A nanobody against a switchgrass beta-barrel protein

The target is a protein from switchgrass, Panicum virgatum, described as a retrovirus-related Pol polyprotein from transposon TNT 1-94-like beta-barrel domain-containing protein. The sequence used may be just one domain of it.

Target sequence: MEEELCLVDSCTTDTILRDTRYFQTLRKNDENITTITGSGMHIVGTGRATIILPNGTELVIQEALLYPKSTRTLLSFKDIRANDLHVETNDDNGKECLIMTKKIGDNKKIVETFPSMRQALYYTYIKPIHKHLGSLTVFLTKIISRH

Starting nanobody: QVQLVESGGGLVQAGGSLRLSCAASGRTSGIIIVGWFRQAPGKEREIVGAIIVEVGVTYYADSVRGRVTISRDYAQNTVYLQMNSLKPEDTAVYYCAAAEIWDINRPPLPSAYDYWGQGTQVTVSS

Folding the sequences together gives this model.
């Protein structure tokens, strides 16, 4: 199973990913990048990444942070909004959640639901678009044929 | 501004092993990927493999998969290519190359790399 727990967080400006498999491009960090904990300089790089959410929604994150040693994988509201998607609070029989919606014409469609865990932390599970990076032949074929 | 120097080439008998080194100097702090290429006489330069240096993720060409390993010594600013079970077909000049941007679509392309070493000859006798 390739999925990873991801917090959906309004309090961060940057999406933090722990694995290079999410990324299409990477470059070394600018020296002005601040760590999310205020300690440690373990952010490896930044770049464009793609994540897949449980209902198949693909999010493109233009400038994700690669932080392999982070204790948390975080998806920022900024990056959701950059995909022309919206996040709203919702209530299902007293259980608070977030919903991700997309505007289609005059209507709004729910494309993902983010449940809460204890202490009102919202979460989801994410998968990379790329299954394996160990073969250059398979790697090139998959990237070139992207549809 | 970045200099790459390969070493460790030489003559080896088929079935043998050889470890190549790529030492980087200069303004190396922006390097994110190092690739190993080879060029046999009369052939085009081809990828052998690559490493995203900070995280150690490696890529290998199918022609060498299972026979080579790329690794890095962070303290020495050096990347290695360990080659085992060598064949006469592995005879080539081997080059290391480095780039400041990794792009998932470009690791096998020589044009993706900004800096190149001068190369080291590997000759595998039968």

Numbering runs sequentially along each chain, without an antibody scheme. All structures and effects on binding described here come from computational prediction, with no laboratory measurement.

The site centers on the target's F23 to K28, a short strand with its flanking loops. In the starting binder's third binding loop, CDR3, W102 and I104 form backbone-to-backbone hydrogen bonds with target L26 and Q24, respectively. In CDR1, I32 rests against target L26, and S29 hydrogen-bonds to target K28. In CDR2, E54 forms a salt bridge with that same lysine.

Trial 1 makes the mutations V57I in CDR2 and I104E in CDR3, and is predicted to bind far worse than the start. Binder V57 only grazes target T20, while I104 lies against target Q24 and H130. The variant has no reliable bound arrangement. Partly burying a charge at 104 could be costly, but the two mutations are not separated.

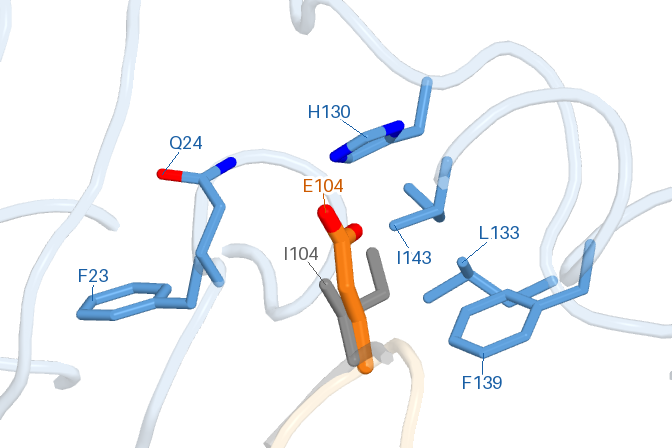
I104E laid onto the earlier pose, with the old side chain gray, the new one orange, and target residues including Q24 and H130 blue. In every panel, a dashed line is a polar contact in that particular model; the discussion ignores those that don't recur across predictions.

In trial 2, I104F is predicted to be strongly unfavorable for binding. The binder can no longer be placed with confidence. Phenylalanine is hydrophobic like isoleucine, so the likely problem is fitting its large ring beside target Q24 and H130.

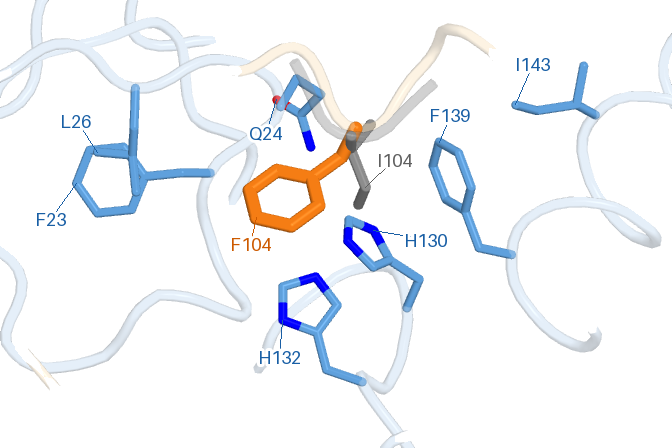
I104F with target F23, Q24 and H130.

Trial 3, combining W102F and I104P, has much lower predicted affinity. Binder W102 originally lies along target F23, Q24, T25 and L26, and the variant yields no dependable complex. Phenylalanine offers less surface, and proline lacks the backbone NH used in strand pairing, so either could be responsible.

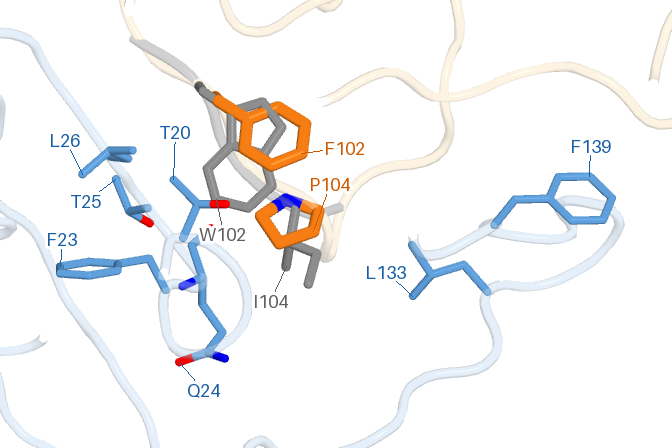
W102F and I104P with target F23 through L26.

The predicted outcome of trial 4, I31L with I32Y in CDR1, is a large loss of binding. Binder I31 hardly reaches target K28, whereas I32 sits against target L26. Tyrosine may crowd that spot, although there is no trustworthy new pose to check.

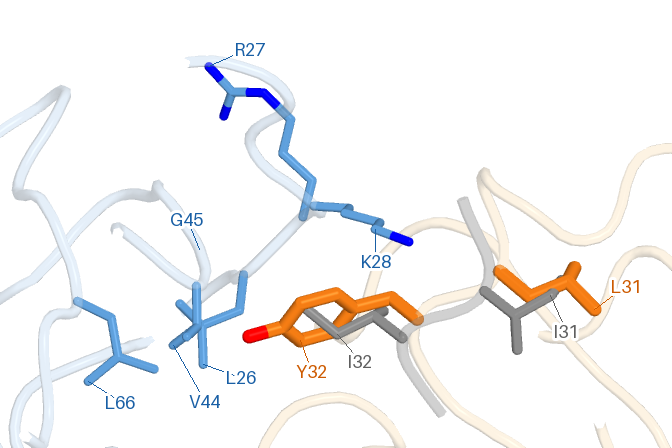
I31L and I32Y with target L26, R27 and K28.

Adding I104T in trial 5 is expected to weaken binding. Threonine keeps the backbone pairing with target Q24, adds hydrogen bonds to the backbone of target F23 and Q24, and touches target L133 instead of H130. Binder R65 also reaches target F139. Threonine is branched like isoleucine but polar, and its new bonds may not repay the cost of shedding water.

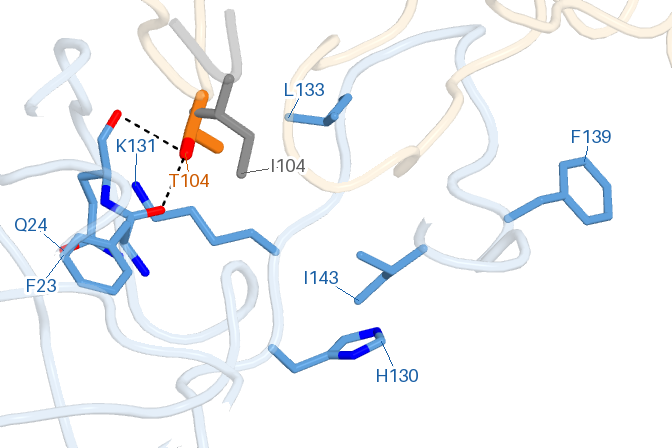
I104T with target F23, Q24, H130 and L133.

Against the current lead, still the starting design, trial 6's I31V and I32L are predicted to bind worse. Binder position 31 remains at the fringe of target K28, while L32 touches target R27 and K28 as well as L26. The broader contact does not explain the loss.

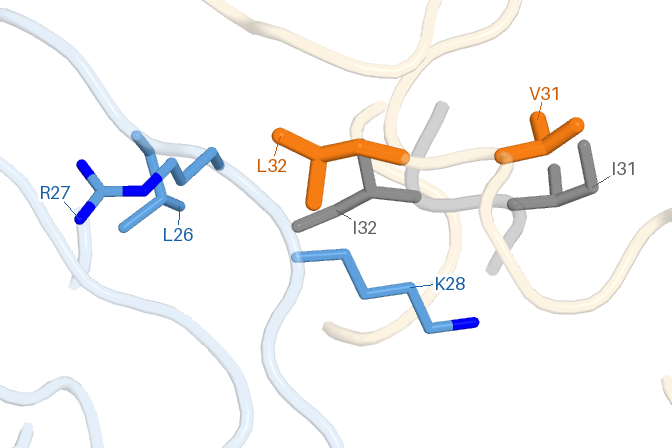
I31V and I32L with target L26, R27 and K28.

In trial 7, I101F with I104V in CDR3 is predicted to be favorable for binding, and the pair is carried forward. Binder I101 only skims target L26 and R27, but F101 lies against T25 and R27, plausibly because a flat ring suits their carbon-rich portions. Binder V104 gives up target H130 while keeping its packing and backbone bond with Q24. Neither mutation can be credited alone.

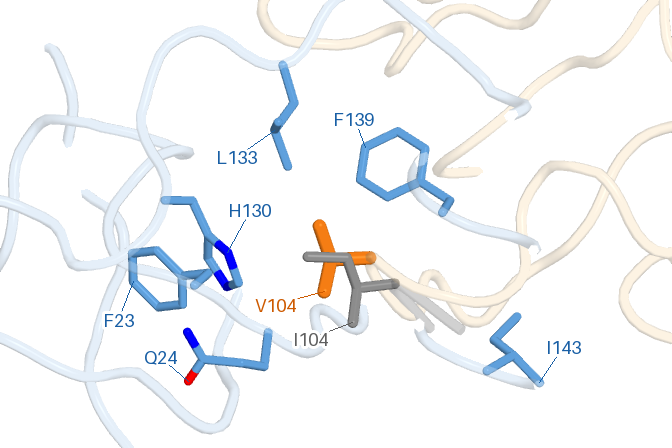
I104V with target F23, Q24 and H130.

Trial 8, Y59W in CDR2 with R106I in CDR3, has lower predicted affinity than the current lead. Binder Y59 lightly brushes target L133 and L136, whereas the larger tryptophan presses against L136 and T137, and the binder shifts. Position 106 holds no lasting contact either way. The added bulk may disturb the fit elsewhere, though losing the arginine could also matter.

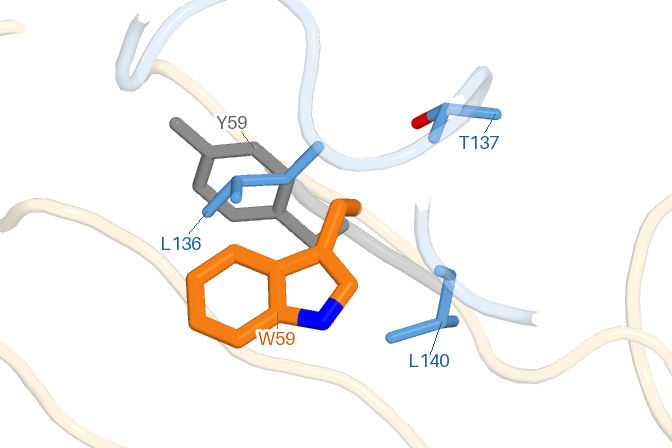
Y59W with target L136, T137 and L140, the old binder laid onto the new pose.

The predicted outcome of trial 9, G30Y in CDR1 with D103H in CDR3, is a gain in binding, and both join the current lead. Binder G30 scarcely meets target K28, but tyrosine covers target K28, N29 and I33 and hydrogen-bonds to target D30. A ring tipped with a hydroxyl seems well suited to this partly polar loop. Binder H103 touches target T25 as the aspartate did, and removing that negative charge may contribute too. The pose moves, and binder I32 loses a contact with target K28.

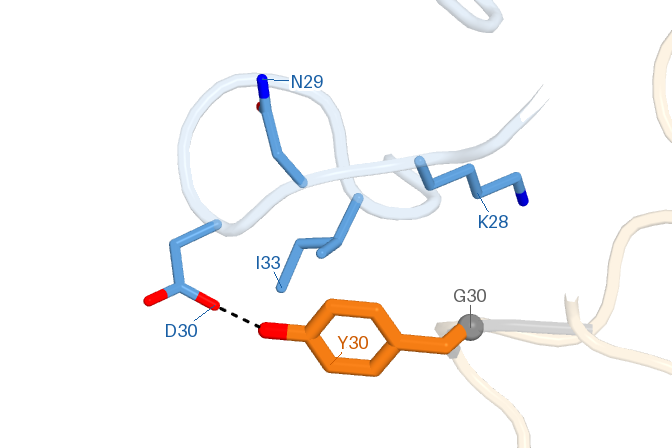
G30Y with target K28, N29, D30 and I33, the old binder laid onto the new pose.

Adding E54L and W102Y in trial 10 is expected to make binding much weaker. Binder L54 still touches target K28 and V44, but loses the salt bridge to K28 and a hydrogen bond to target T34. Binder Y102 retains only target L26, including the backbone bond, and lets go of F23 through T25. As the pose changes, binder Y30 leaves target N29. Both mutations remove interactions, so they may share the cost.

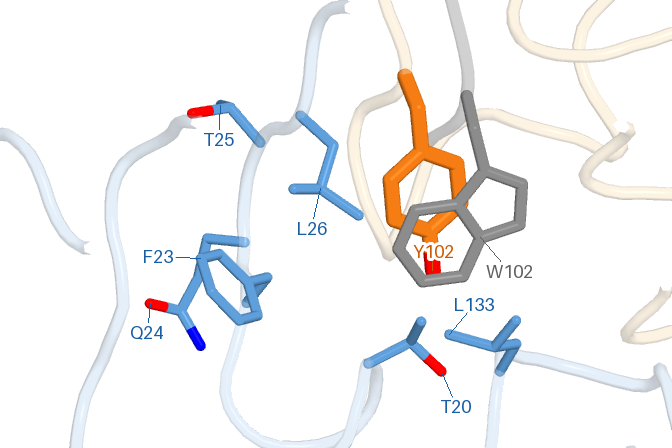
W102Y with target F23 through L26.

Compared with the current lead, trial 11's P107F in CDR3 is predicted to bind better, and it is kept. The proline touches target L136, yet the phenylalanine has no consistent target contact. Elsewhere, binder I32 trades target R27 for K28, and binder V55 gains target P68. The benefit is probably indirect, perhaps because removing proline's backbone restraint lets the loops settle differently.

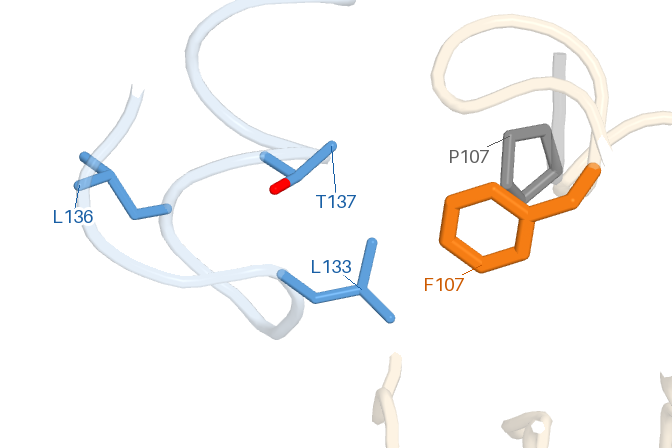
P107F with target L133, L136 and T137.

In trial 12, T58S in CDR2 is predicted to be neutral for binding and is not adopted. The threonine makes no regular contact, and the serine just brushes target L136 and T137 in a shifted pose. The missing methyl group appears to matter little here.

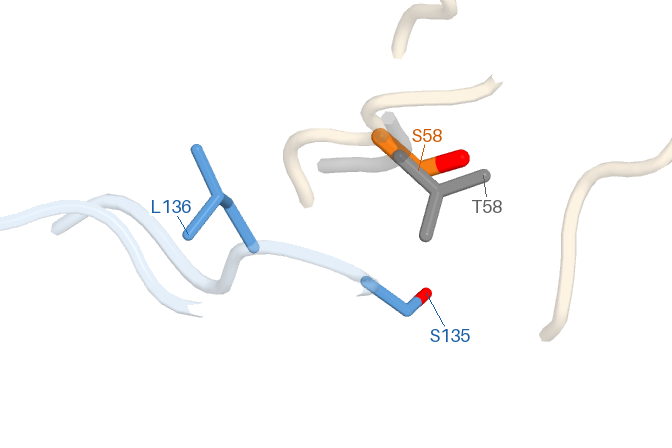
T58S with target S135 and L136.

Trial 13, E54L with N105R in CDR3, has lower predicted affinity than the current lead. Leucine again preserves packing against target K28 and V44 without the salt bridge, and binder V55 loses target P68. Binder position 105 goes from no stable contact to grazing target I143. The lost charge pair is the likeliest cause, although E54L is not isolated.

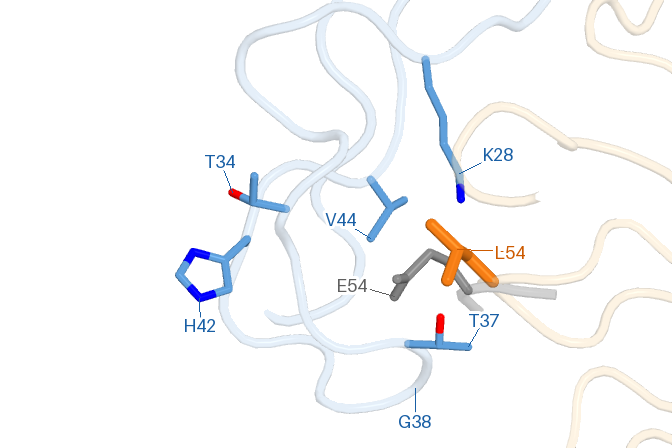
E54L with target K28, T34 and V44.

The predicted outcome of trial 14, Y59A with N105H, is no real change in binding, so the current lead stays. The binder repositions, with A59 touching target L136 where Y59 touched V138, and binder H105 only skirts target I143 and R146. The ring at 59 seems dispensable, unless the histidine compensates.

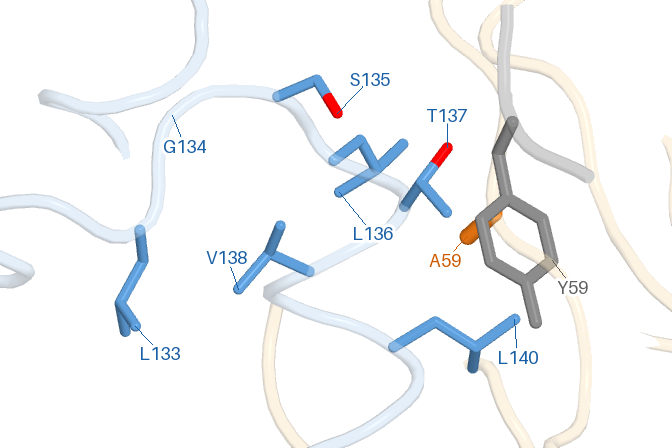
Y59A with target L136, T137 and V138.

Relative to the current lead, trial 15's I52N in CDR2 with W102L is predicted to bind far worse. No convincing complex emerges. Asparagine puts a polar group where binder I52 meets target T20, and leucine has much less surface to lay along target F23 through L26. Either change could undermine the fit.

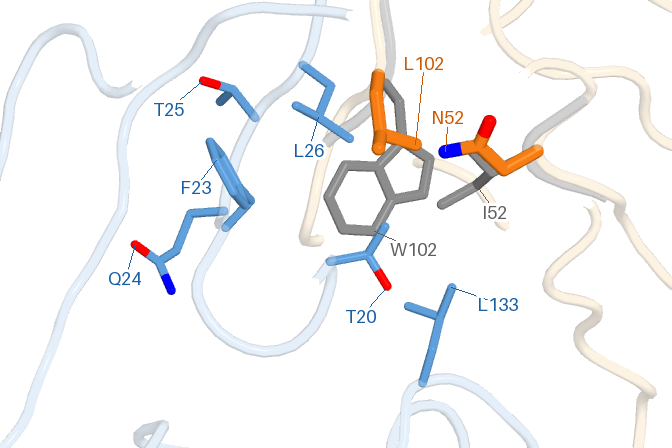
I52N and W102L laid onto the earlier pose, with target T20 and F23 through L26.

In trial 16, W102Q is predicted to be strongly unfavorable for binding, and the binder's placement becomes uncertain. This single mutation isolates the tryptophan's importance. Glutamine can also donate a hydrogen bond, which suggests that target F23 through L26 mainly needs the broad ring surface.

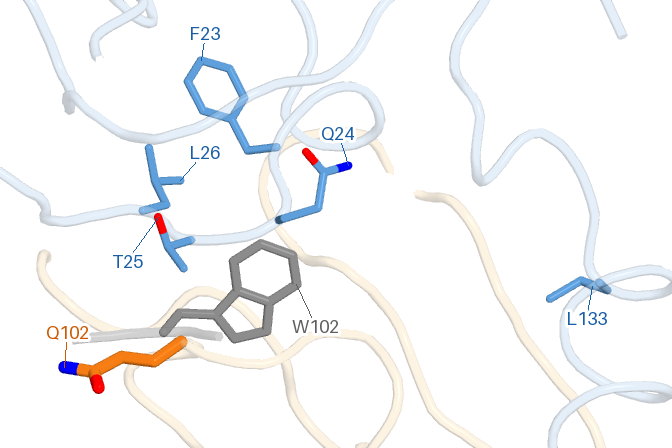
W102Q with target F23 through L26 and L133.

Adding W102I in trial 17 is expected to weaken binding. Isoleucine keeps the backbone bond and packing with target L26 and reaches L133, but gives up F23 through T25. In the altered pose, binder V57, Y59 and V104 gain target G134, L136 and K131, respectively, while binder Y30 loses target K28 and N29, and binder V55 loses target P68. The new contacts apparently cannot replace the old ones.

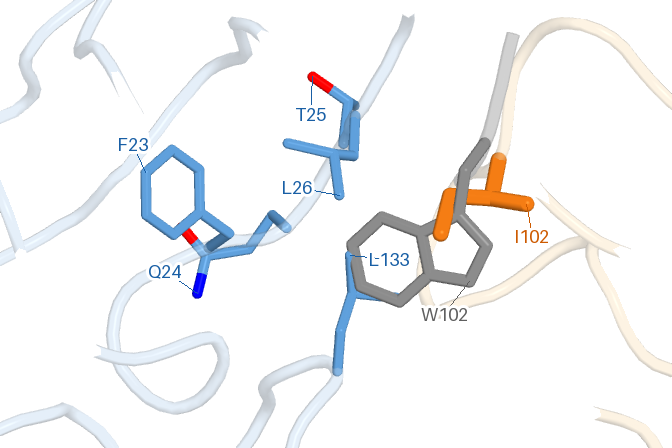
W102I with target F23 through L26 and L133.

The best design overall is the one from trial 11. It carries G30Y, I101F, D103H, I104V and P107F, has a confidently modelled interface, and is predicted to bind far better than the start.

Final sequence: QVQLVESGGGLVQAGGSLRLSCAASGRTSYIIIVGWFRQAPGKEREIVGAIIVEVGVTYYADSVRGRVTISRDYAQNTVYLQMNSLKPEDTAVYYCAAAEFWHVNRFPLPSAYDYWGQGTQVTVSS

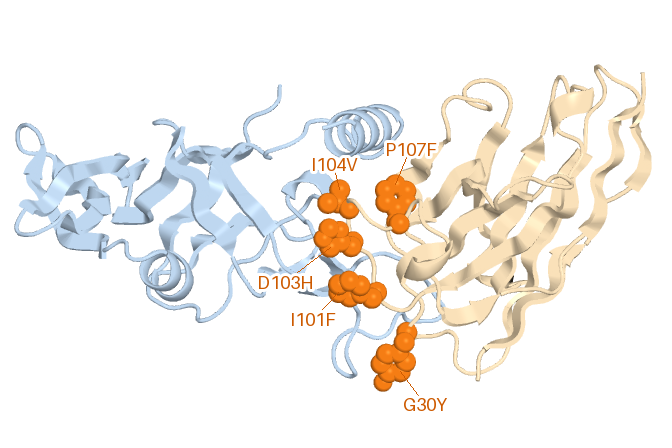
The final complex, with the target pale blue, the binder pale orange, and side chains that differ from the start as orange spheres.

The predictions favor a binder whose CDR3 pairs backbones with target Q24 and L26 and covers that stretch with tryptophan at position 102. Every variant replacing it fares worse. At binder position 104 they favor a compact, branched, nonpolar side chain, isoleucine or valine. Phenylalanine and threonine each lose on their own there, as do pairs containing glutamate or proline.

Around this core, the favored binder has phenylalanine at 101 against target T25 and R27, and tyrosine at 30 against the target's K28 to I33 loop, accompanied by histidine at 103, though all three arrive in paired mutations. It keeps glutamate at 54 opposite target K28 and isoleucines at 31, 32 and 52, and has phenylalanine instead of proline at 107. Binder positions 58 and 59 appear to tolerate smaller side chains. The predictions argue against giving up the tryptophan's coverage or the salt bridge, even when new contacts appear elsewhere.